The surface covered by the binder, a nanobody, is a stretch of β-strands and adjoining loops on a DUF1310 family protein from Carnobacteriaceae, where hydrophobic side chains lie among acidic and polar ones. All structures and binding effects described here are predicted by computation, not measured.

Target sequence: MKKIIKYATALSTIVLAGTAYQYKKQLDKQHLCDTILSNAKTDSRLQGHVVGSFINMTKEYSDVFDMNVFVGGVTTTQYTYDFVADAQTGALLALHQQIRL

Starting nanobody, numbered sequentially rather than by an antibody scheme: EVQLVESGGGTVQPGGSLRLSCEVSGTVRFILRAGWDRQAPGKQRELVATIAGLSFTFYADSVKGRFAISRDKDKNTVYLEMNNLKPEDTAVYYCDVVFIPSGTRRTSDSWGQGTQVTVSS

Substitutions always refer to the binder. Each variant is built on, and compared with, the best design so far, called the incumbent.

The first variant is L32R+V98D+S108Y. Binder Leu32 in CDR1 rests on target Val84. In CDR3, Val98 lies against target Asp82, His96 and Gln98, while Ser108 grazes target His96. The modelled interaction gets much weaker, and no reliable binding pose emerges. A charge against Val84 and a carboxylate beside Asp82 are both plausible liabilities, but their effects cannot be separated.

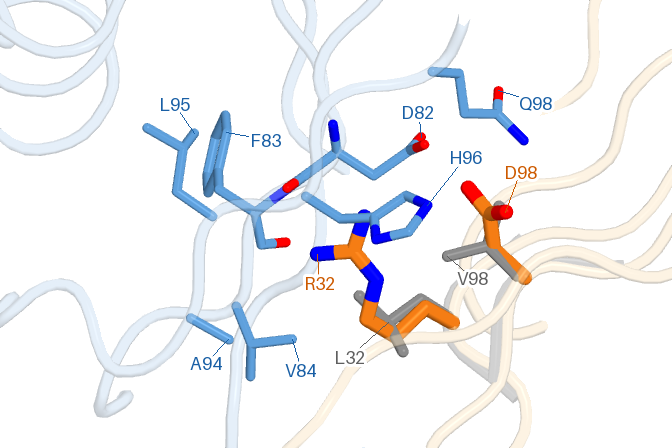
L32R and V98D, laid onto the earlier pose near target Asp82, Val84, His96 and Gln98, with old side chains gray, new ones orange and target residues blue. Each close-up shows one of several predicted models, with close polar atoms joined by dashes; the text counts only contacts that most of the models share.

F56G removes a CDR2 ring that lies against target Phe54 and Asn56. The result is a much weaker modelled interaction, with no dependable pose. Glycine offers nothing to cover the target's exposed aromatic ring and may also loosen the loop.

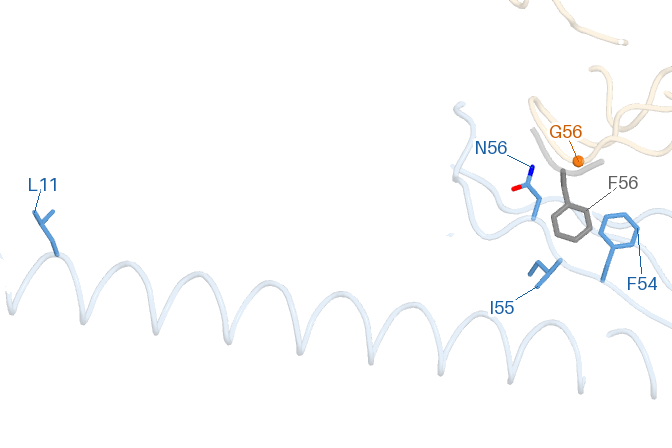
F56G beside target Phe54, Ile55 and Asn56.

I100T alters the CDR3 isoleucine that sits on target Val64 and Phe65. Here the modelled interaction weakens sharply, and the binder cannot be placed with confidence. Threonine keeps the β-branch but is shorter and carries a hydroxyl, probably a poor match for this hydrophobic loop.

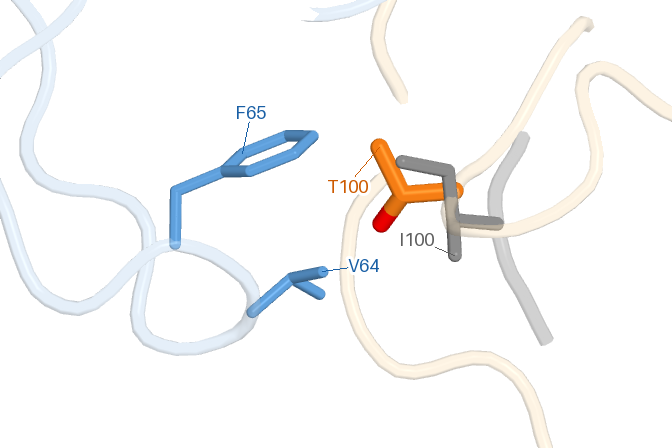
I100T, laid onto the earlier pose, with target Val64 and Phe65.

F56Q puts an amide in place of the ring touching target Phe54 and Asn56. The modelled interaction gets weaker, and the pose is uncertain. The loss is smaller than with glycine, suggesting that a polar side chain recovers only part of what the aromatic ring supplies.

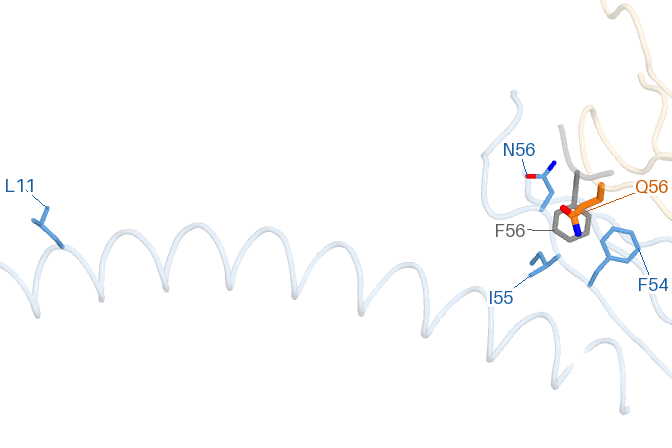
F56Q beside target Phe54, Ile55 and Asn56.

V98A trims the CDR3 valine that contacts target Asp82, His96 and Gln98. The modelled interaction gets stronger, and this variant becomes the incumbent. The alanine only brushes Asp82 and His96, while binder Arg33 now packs against target Gln98. Binder Arg45 leaves target Leu101, and binder Thr107 loses its hydrogen bond to His96. The valine may have been crowding a polar patch that the arginine suits better.

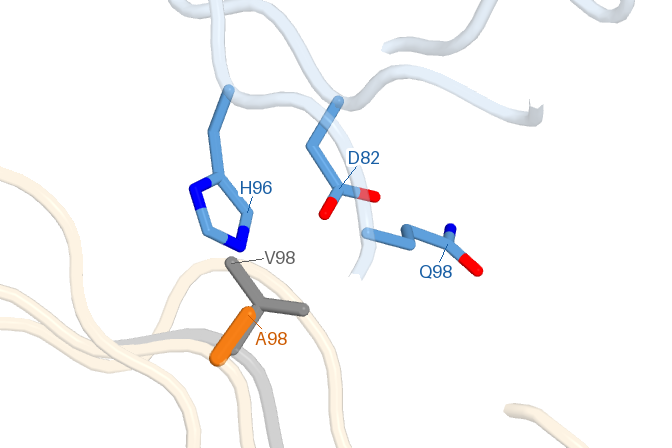
V98A with target Asp82, His96 and Gln98.

A52W enlarges a CDR2 alanine that touches target Phe54 and makes a backbone hydrogen bond to target Asn56. A weaker modelled interaction follows. The tryptophan reaches target Phe54 and Val71 and hydrogen-bonds to Asp82, but the bond to Asn56 disappears. Binder Phe58 also leaves Phe54, and framework Lys73 loses its salt bridge to target Glu60 and its bond to the Tyr61 backbone. The indole seems to win its contacts by displacing its neighbours.

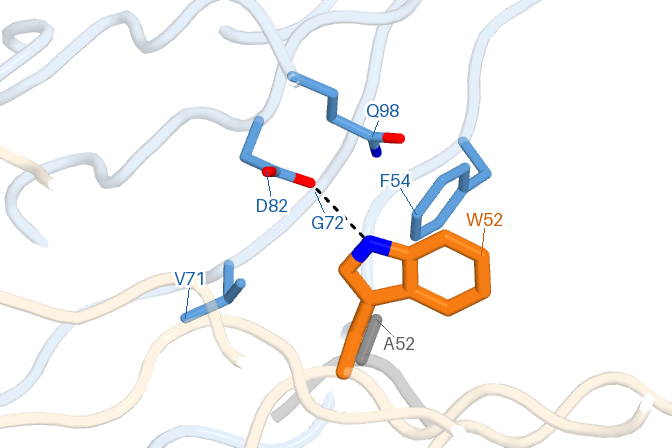
A52W with target Phe54, Val71 and Asp82.

T50G changes a CDR2 threonine that has no steady contact with the target. The modelled interaction is essentially unchanged, so the incumbent stays. The glycine makes no steady contact either. Elsewhere, binder Leu32 and Thr107 gain contacts with target Asp82 and His96, while binder Lys73 and Trp111 lose theirs with target Glu60 and Ile99, shifts that may offset one another.

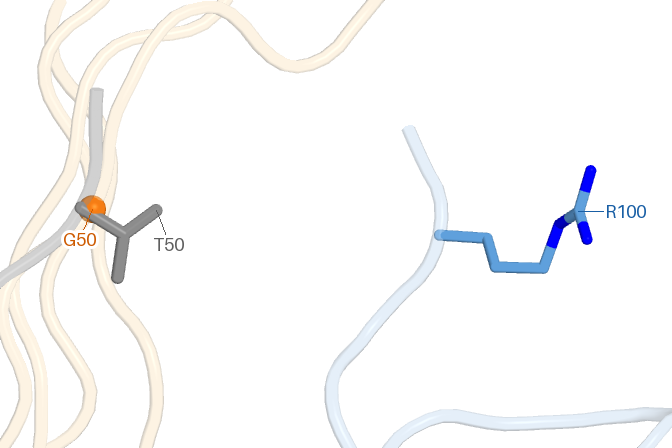
T50G with target Arg100.

F30N+G53H+D109T touches each CDR. Binder Phe30 lies across target Glu60, Ser62, Val69 and Val71, and binder Gly53 skims target Asn56, Glu60 and Val71. Binder Asp109 packs on target His96 and Ile99, hydrogen-bonding to the histidine and to the isoleucine's backbone. Together the substitutions leave the modelled interaction far weaker, without a credible pose. Losing the ring over the valines is a likely cause, though added bulk at 53 or the change at 109 could contribute.

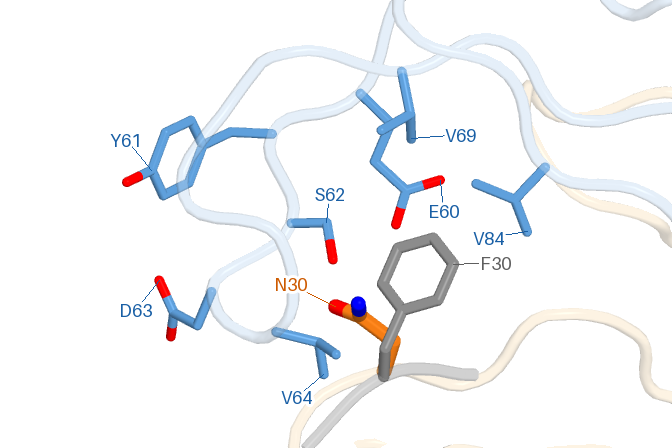
F30N, laid onto the earlier pose, with target Glu60, Ser62, Val69 and Val84.

D109Q lengthens and neutralizes the CDR3 aspartate that bonds to target His96 and the Ile99 backbone. This strengthens the modelled interaction and is carried forward with V98A. The glutamine gives up the hydrogen bond to His96 but keeps the one to Ile99, and it packs along target His96, Gln98 and Ile99. Binder Leu32 also gains contact with target Asp82. The extra methylene probably lets a polar tip sit more comfortably against this strand.

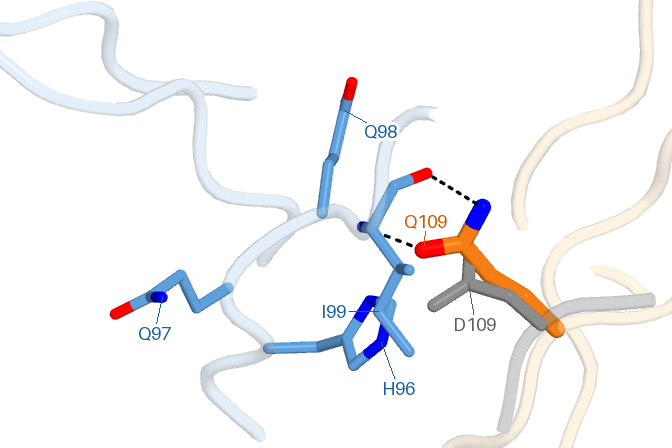
D109Q along target His96, Gln97, Gln98 and Ile99.

In F30P+F56L+F58M, the binder's replaced residues are all phenylalanines. Phe30 covers target Glu60, Ser62, Val69, Val71 and Val84, Phe56 meets target Phe54, Ile55 and Asn56, and Phe58 also touches target Phe54. The modelled interaction becomes much weaker, and no pose is well supported. The replacements are nonpolar, so hydrophobicity alone appears insufficient, although no single substitution can be blamed.

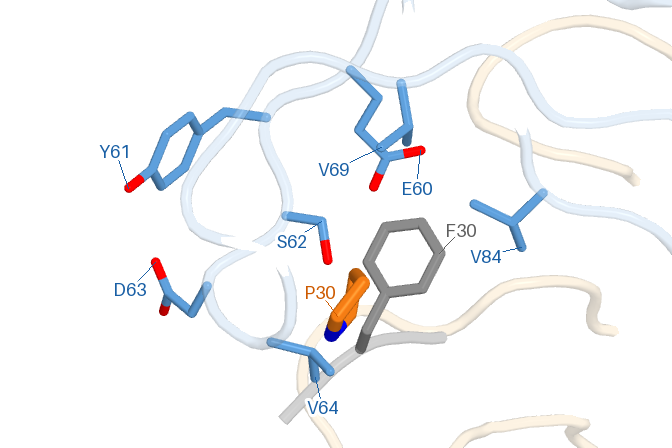
F30P, laid onto the earlier pose, with target Glu60, Ser62, Val69 and Val84.

Q109S shortens the glutamine that runs along target His96, Gln98 and Ile99. The modelled interaction is far weaker for it. Serine barely reaches His96 and Ile99, the bond to the Ile99 backbone is gone, and binder Leu32 slips off target Asp82. Polarity without reach is apparently not enough.

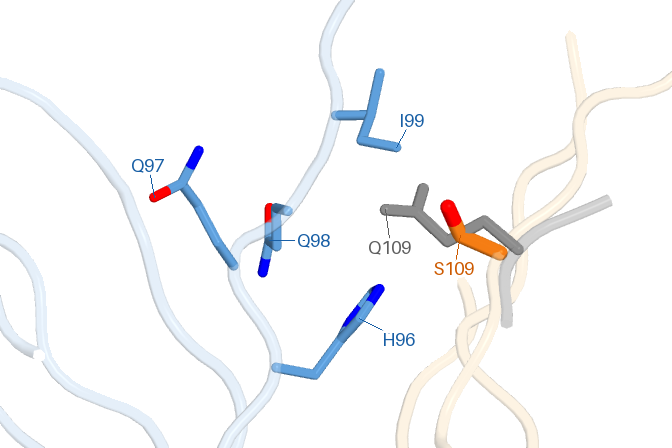
Q109S along target His96, Gln97, Gln98 and Ile99.

S55R replaces a CDR2 serine that hydrogen-bonds to target Asn56. The modelled interaction weakens greatly. Arginine makes only glancing contact with target Asn56 and Thr58. Binder Thr107 regains its bond to target His96, but Lys73 loses its salt bridge to target Glu60 and Gln109 no longer packs on target His96 and Gln98. A long, positive side chain seems unable to reproduce the serine's close hydrogen bond.

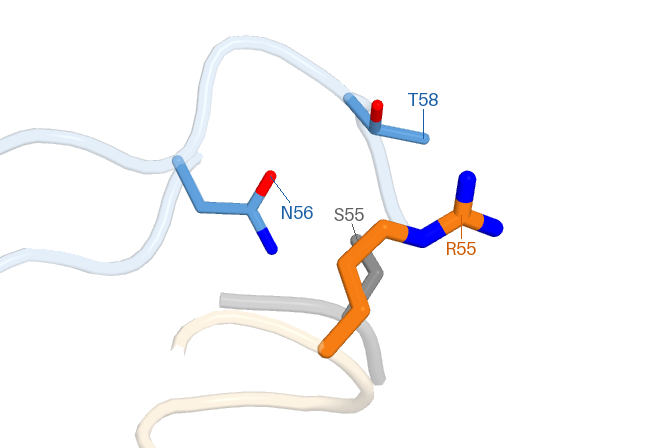
S55R with target Asn56 and Thr58.

L54I+S55G+I100L alters binder Leu54, which lies on target Glu60, Ser55, which bonds to target Asn56, and Ile100, which covers target Val64 and Phe65. The combination makes the modelled interaction much weaker. The new isoleucine and leucine keep their predecessors' partners, but glycine loses the bond to Asn56, as does the backbone of binder Ala52. Binder Leu32 and Gln109 also lose some packing, while Thr107 bonds to target His96. Weakened anchoring of CDR2 is a plausible explanation, though not an isolated one.

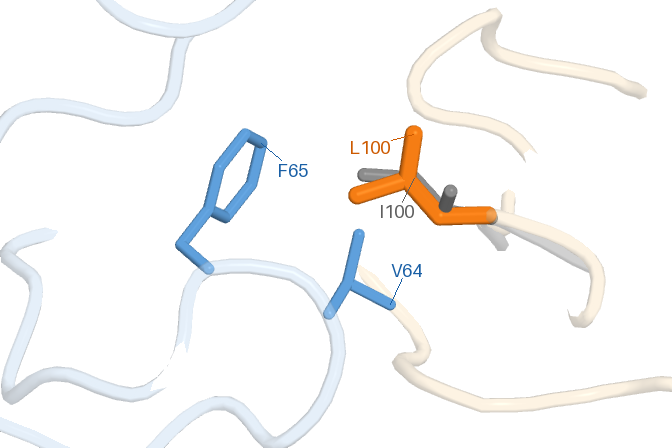
I100L with target Val64 and Phe65.

L32H+S55Y+T107N changes the binder residues that meet target Asp82 and Val84 (Leu32), Asn56 (Ser55) and His96 (Thr107). A large weakening of the modelled interaction results. The histidine adds contact with target Val71, the asparagine stays on His96, and binder Asp37 gains a salt bridge to target Arg100. However, the tyrosine rests on target Thr58 with no bond to Asn56, binder Lys73 loses its salt bridge to Glu60, and binder Gln109 stops packing on His96. The lost Asn56 bond may matter again, but the other substitutions could share responsibility.

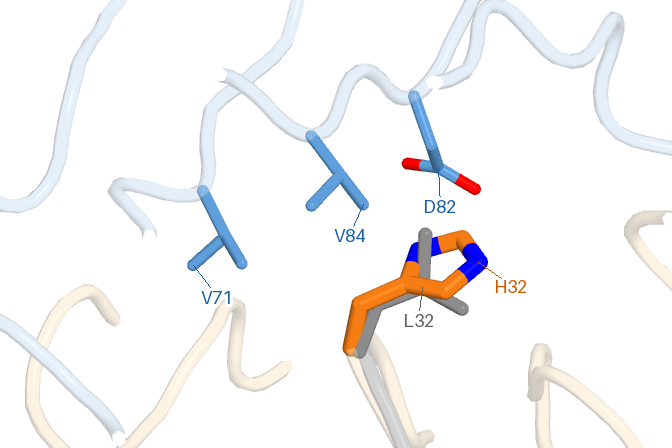
L32H with target Val71, Asp82 and Val84.

L54I on its own swaps the CDR2 leucine lying on target Glu60 for its isomer. The modelled interaction gets weaker, though less so than when S55G and I100L accompany it. Isoleucine still packs on Glu60, while binder Leu32 loses target Asp82 and binder Gln109 loses target Gln98. The local contacts do not explain the result, but branching nearer the backbone may shift the loop.

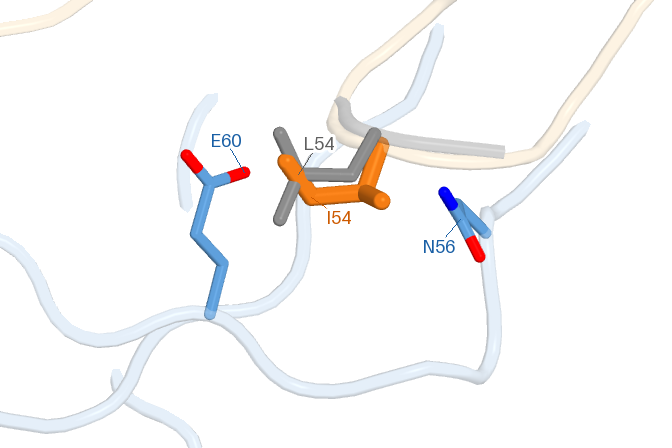
L54I with target Asn56 and Glu60.

Q109M substitutes a thioether for the amide of the glutamine that packs on target His96, Gln98 and Ile99 and bonds to the Ile99 backbone. The modelled interaction turns much weaker, with no trustworthy pose. Methionine has similar length but hydrogen-bonds poorly. Taken with serine and aspartate, this suggests that the position needs both reach and a polar tip.

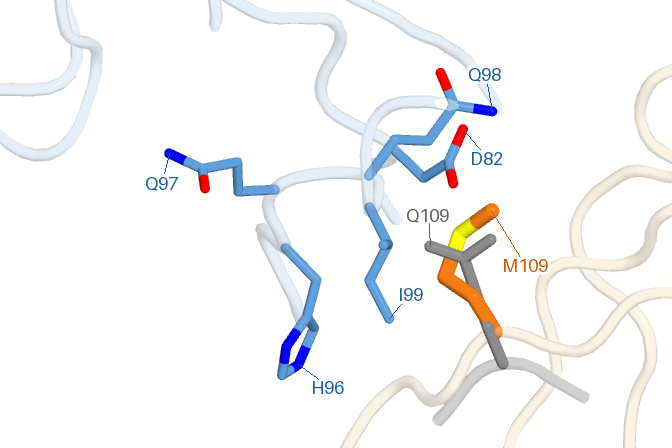
Q109M with target Asp82, His96, Gln98 and Ile99.

F30L exchanges the CDR1 ring spanning target Glu60, Ser62, Val69, Val71 and Val84 for an aliphatic side chain. The modelled interaction weakens substantially. Leucine retains only Glu60 and Val84. Binder Lys73 loses its salt bridge and Gln109 part of its packing, although Thr107 bonds to target His96. The breadth of the ring is probably what fills this patch.

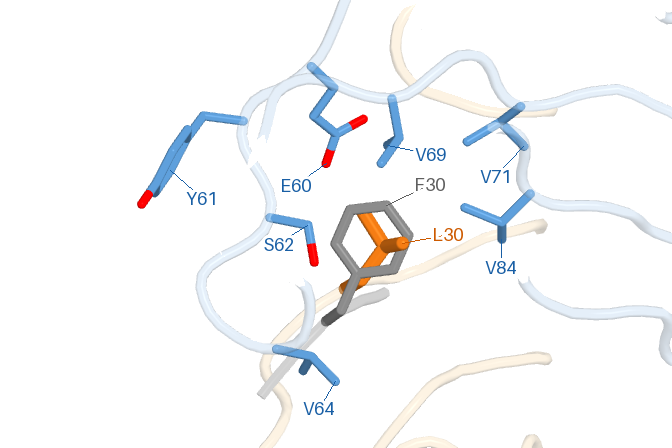
F30L with target Glu60, Ser62, Val69, Val71 and Val84.

L32I+S55D+R106G alters binder Leu32, on target Asp82 and Val84, Ser55, bonded to target Asn56, and Arg106, a CDR3 residue with no steady target contact. The modelled interaction gets stronger, making this variant the incumbent. Isoleucine keeps the leucine's partners, and the glycine has no steady contact. Aspartate preserves the bond to Asn56 and both packs on and bonds to target Thr58. Binder Thr107 regains its bond to target His96, while Gln109 stops packing on His96 and Gln98. The aspartate's added hydrogen bonding is an attractive explanation, but none of these substitutions is tested alone.

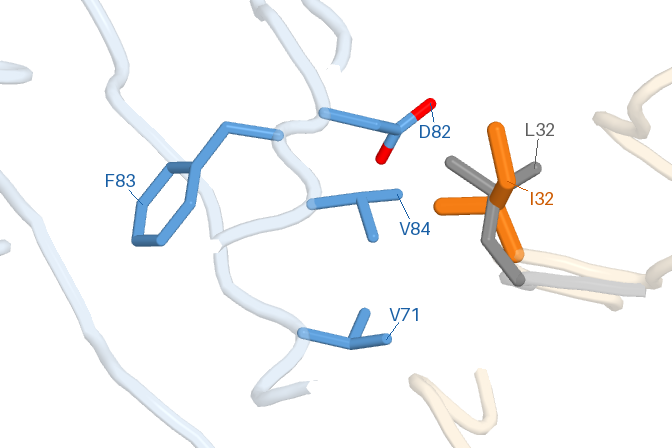
L32I with target Val71, Asp82, Phe83 and Val84.

The best design overall is therefore L32I+S55D+V98A+R106G+D109Q. Its modelled interaction is much stronger than that of the starting nanobody, and its interface is predicted with confidence.

Final sequence: EVQLVESGGGTVQPGGSLRLSCEVSGTVRFIIRAGWDRQAPGKQRELVATIAGLDFTFYADSVKGRFAISRDKDKNTVYLEMNNLKPEDTAVYYCDVAFIPSGTRGTSQSWGQGTQVTVSS

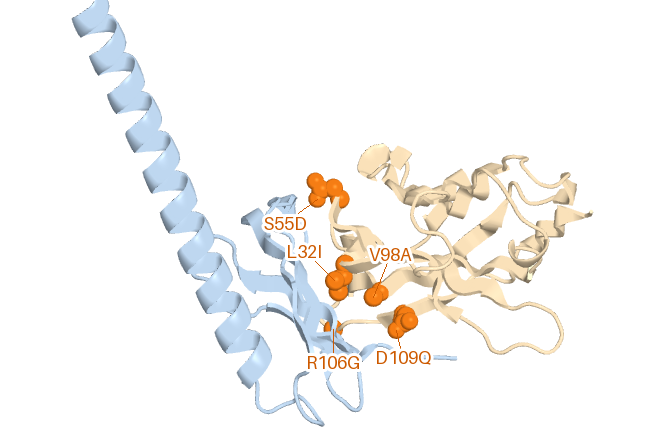
The whole final complex, with the target pale blue, the binder pale orange and side chains that differ from the start as orange spheres.

For this target, the predictions favor broad hydrophobic cover at separate patches. These call for a phenylalanine at binder position 30 over target Val69, Val71 and Val84, another at 56 against target Phe54, and isoleucine at 100 on target Val64 and Phe65. An aliphatic residue at 32 fits beside target Val84, and leucine is preferred to isoleucine at 54. Alanine is favored at binder positions 52 and 98, where larger residues appear to crowd their neighbours.

Around these anchors, the predictions favor well-placed polar groups: a short hydrogen-bonding residue at 55 for target Asn56 and Thr58, and glutamine at 109 for target His96 and the Ile99 backbone. The best design also pairs binder Arg33 with target Asp82, and binder Arg71 and Lys73 with target Glu60, although these positions are never varied. The changes to avoid are shrinking the hydrophobic anchors or making them polar, adding bulk at 52 or 55, and removing either the length or the polar tip at 109.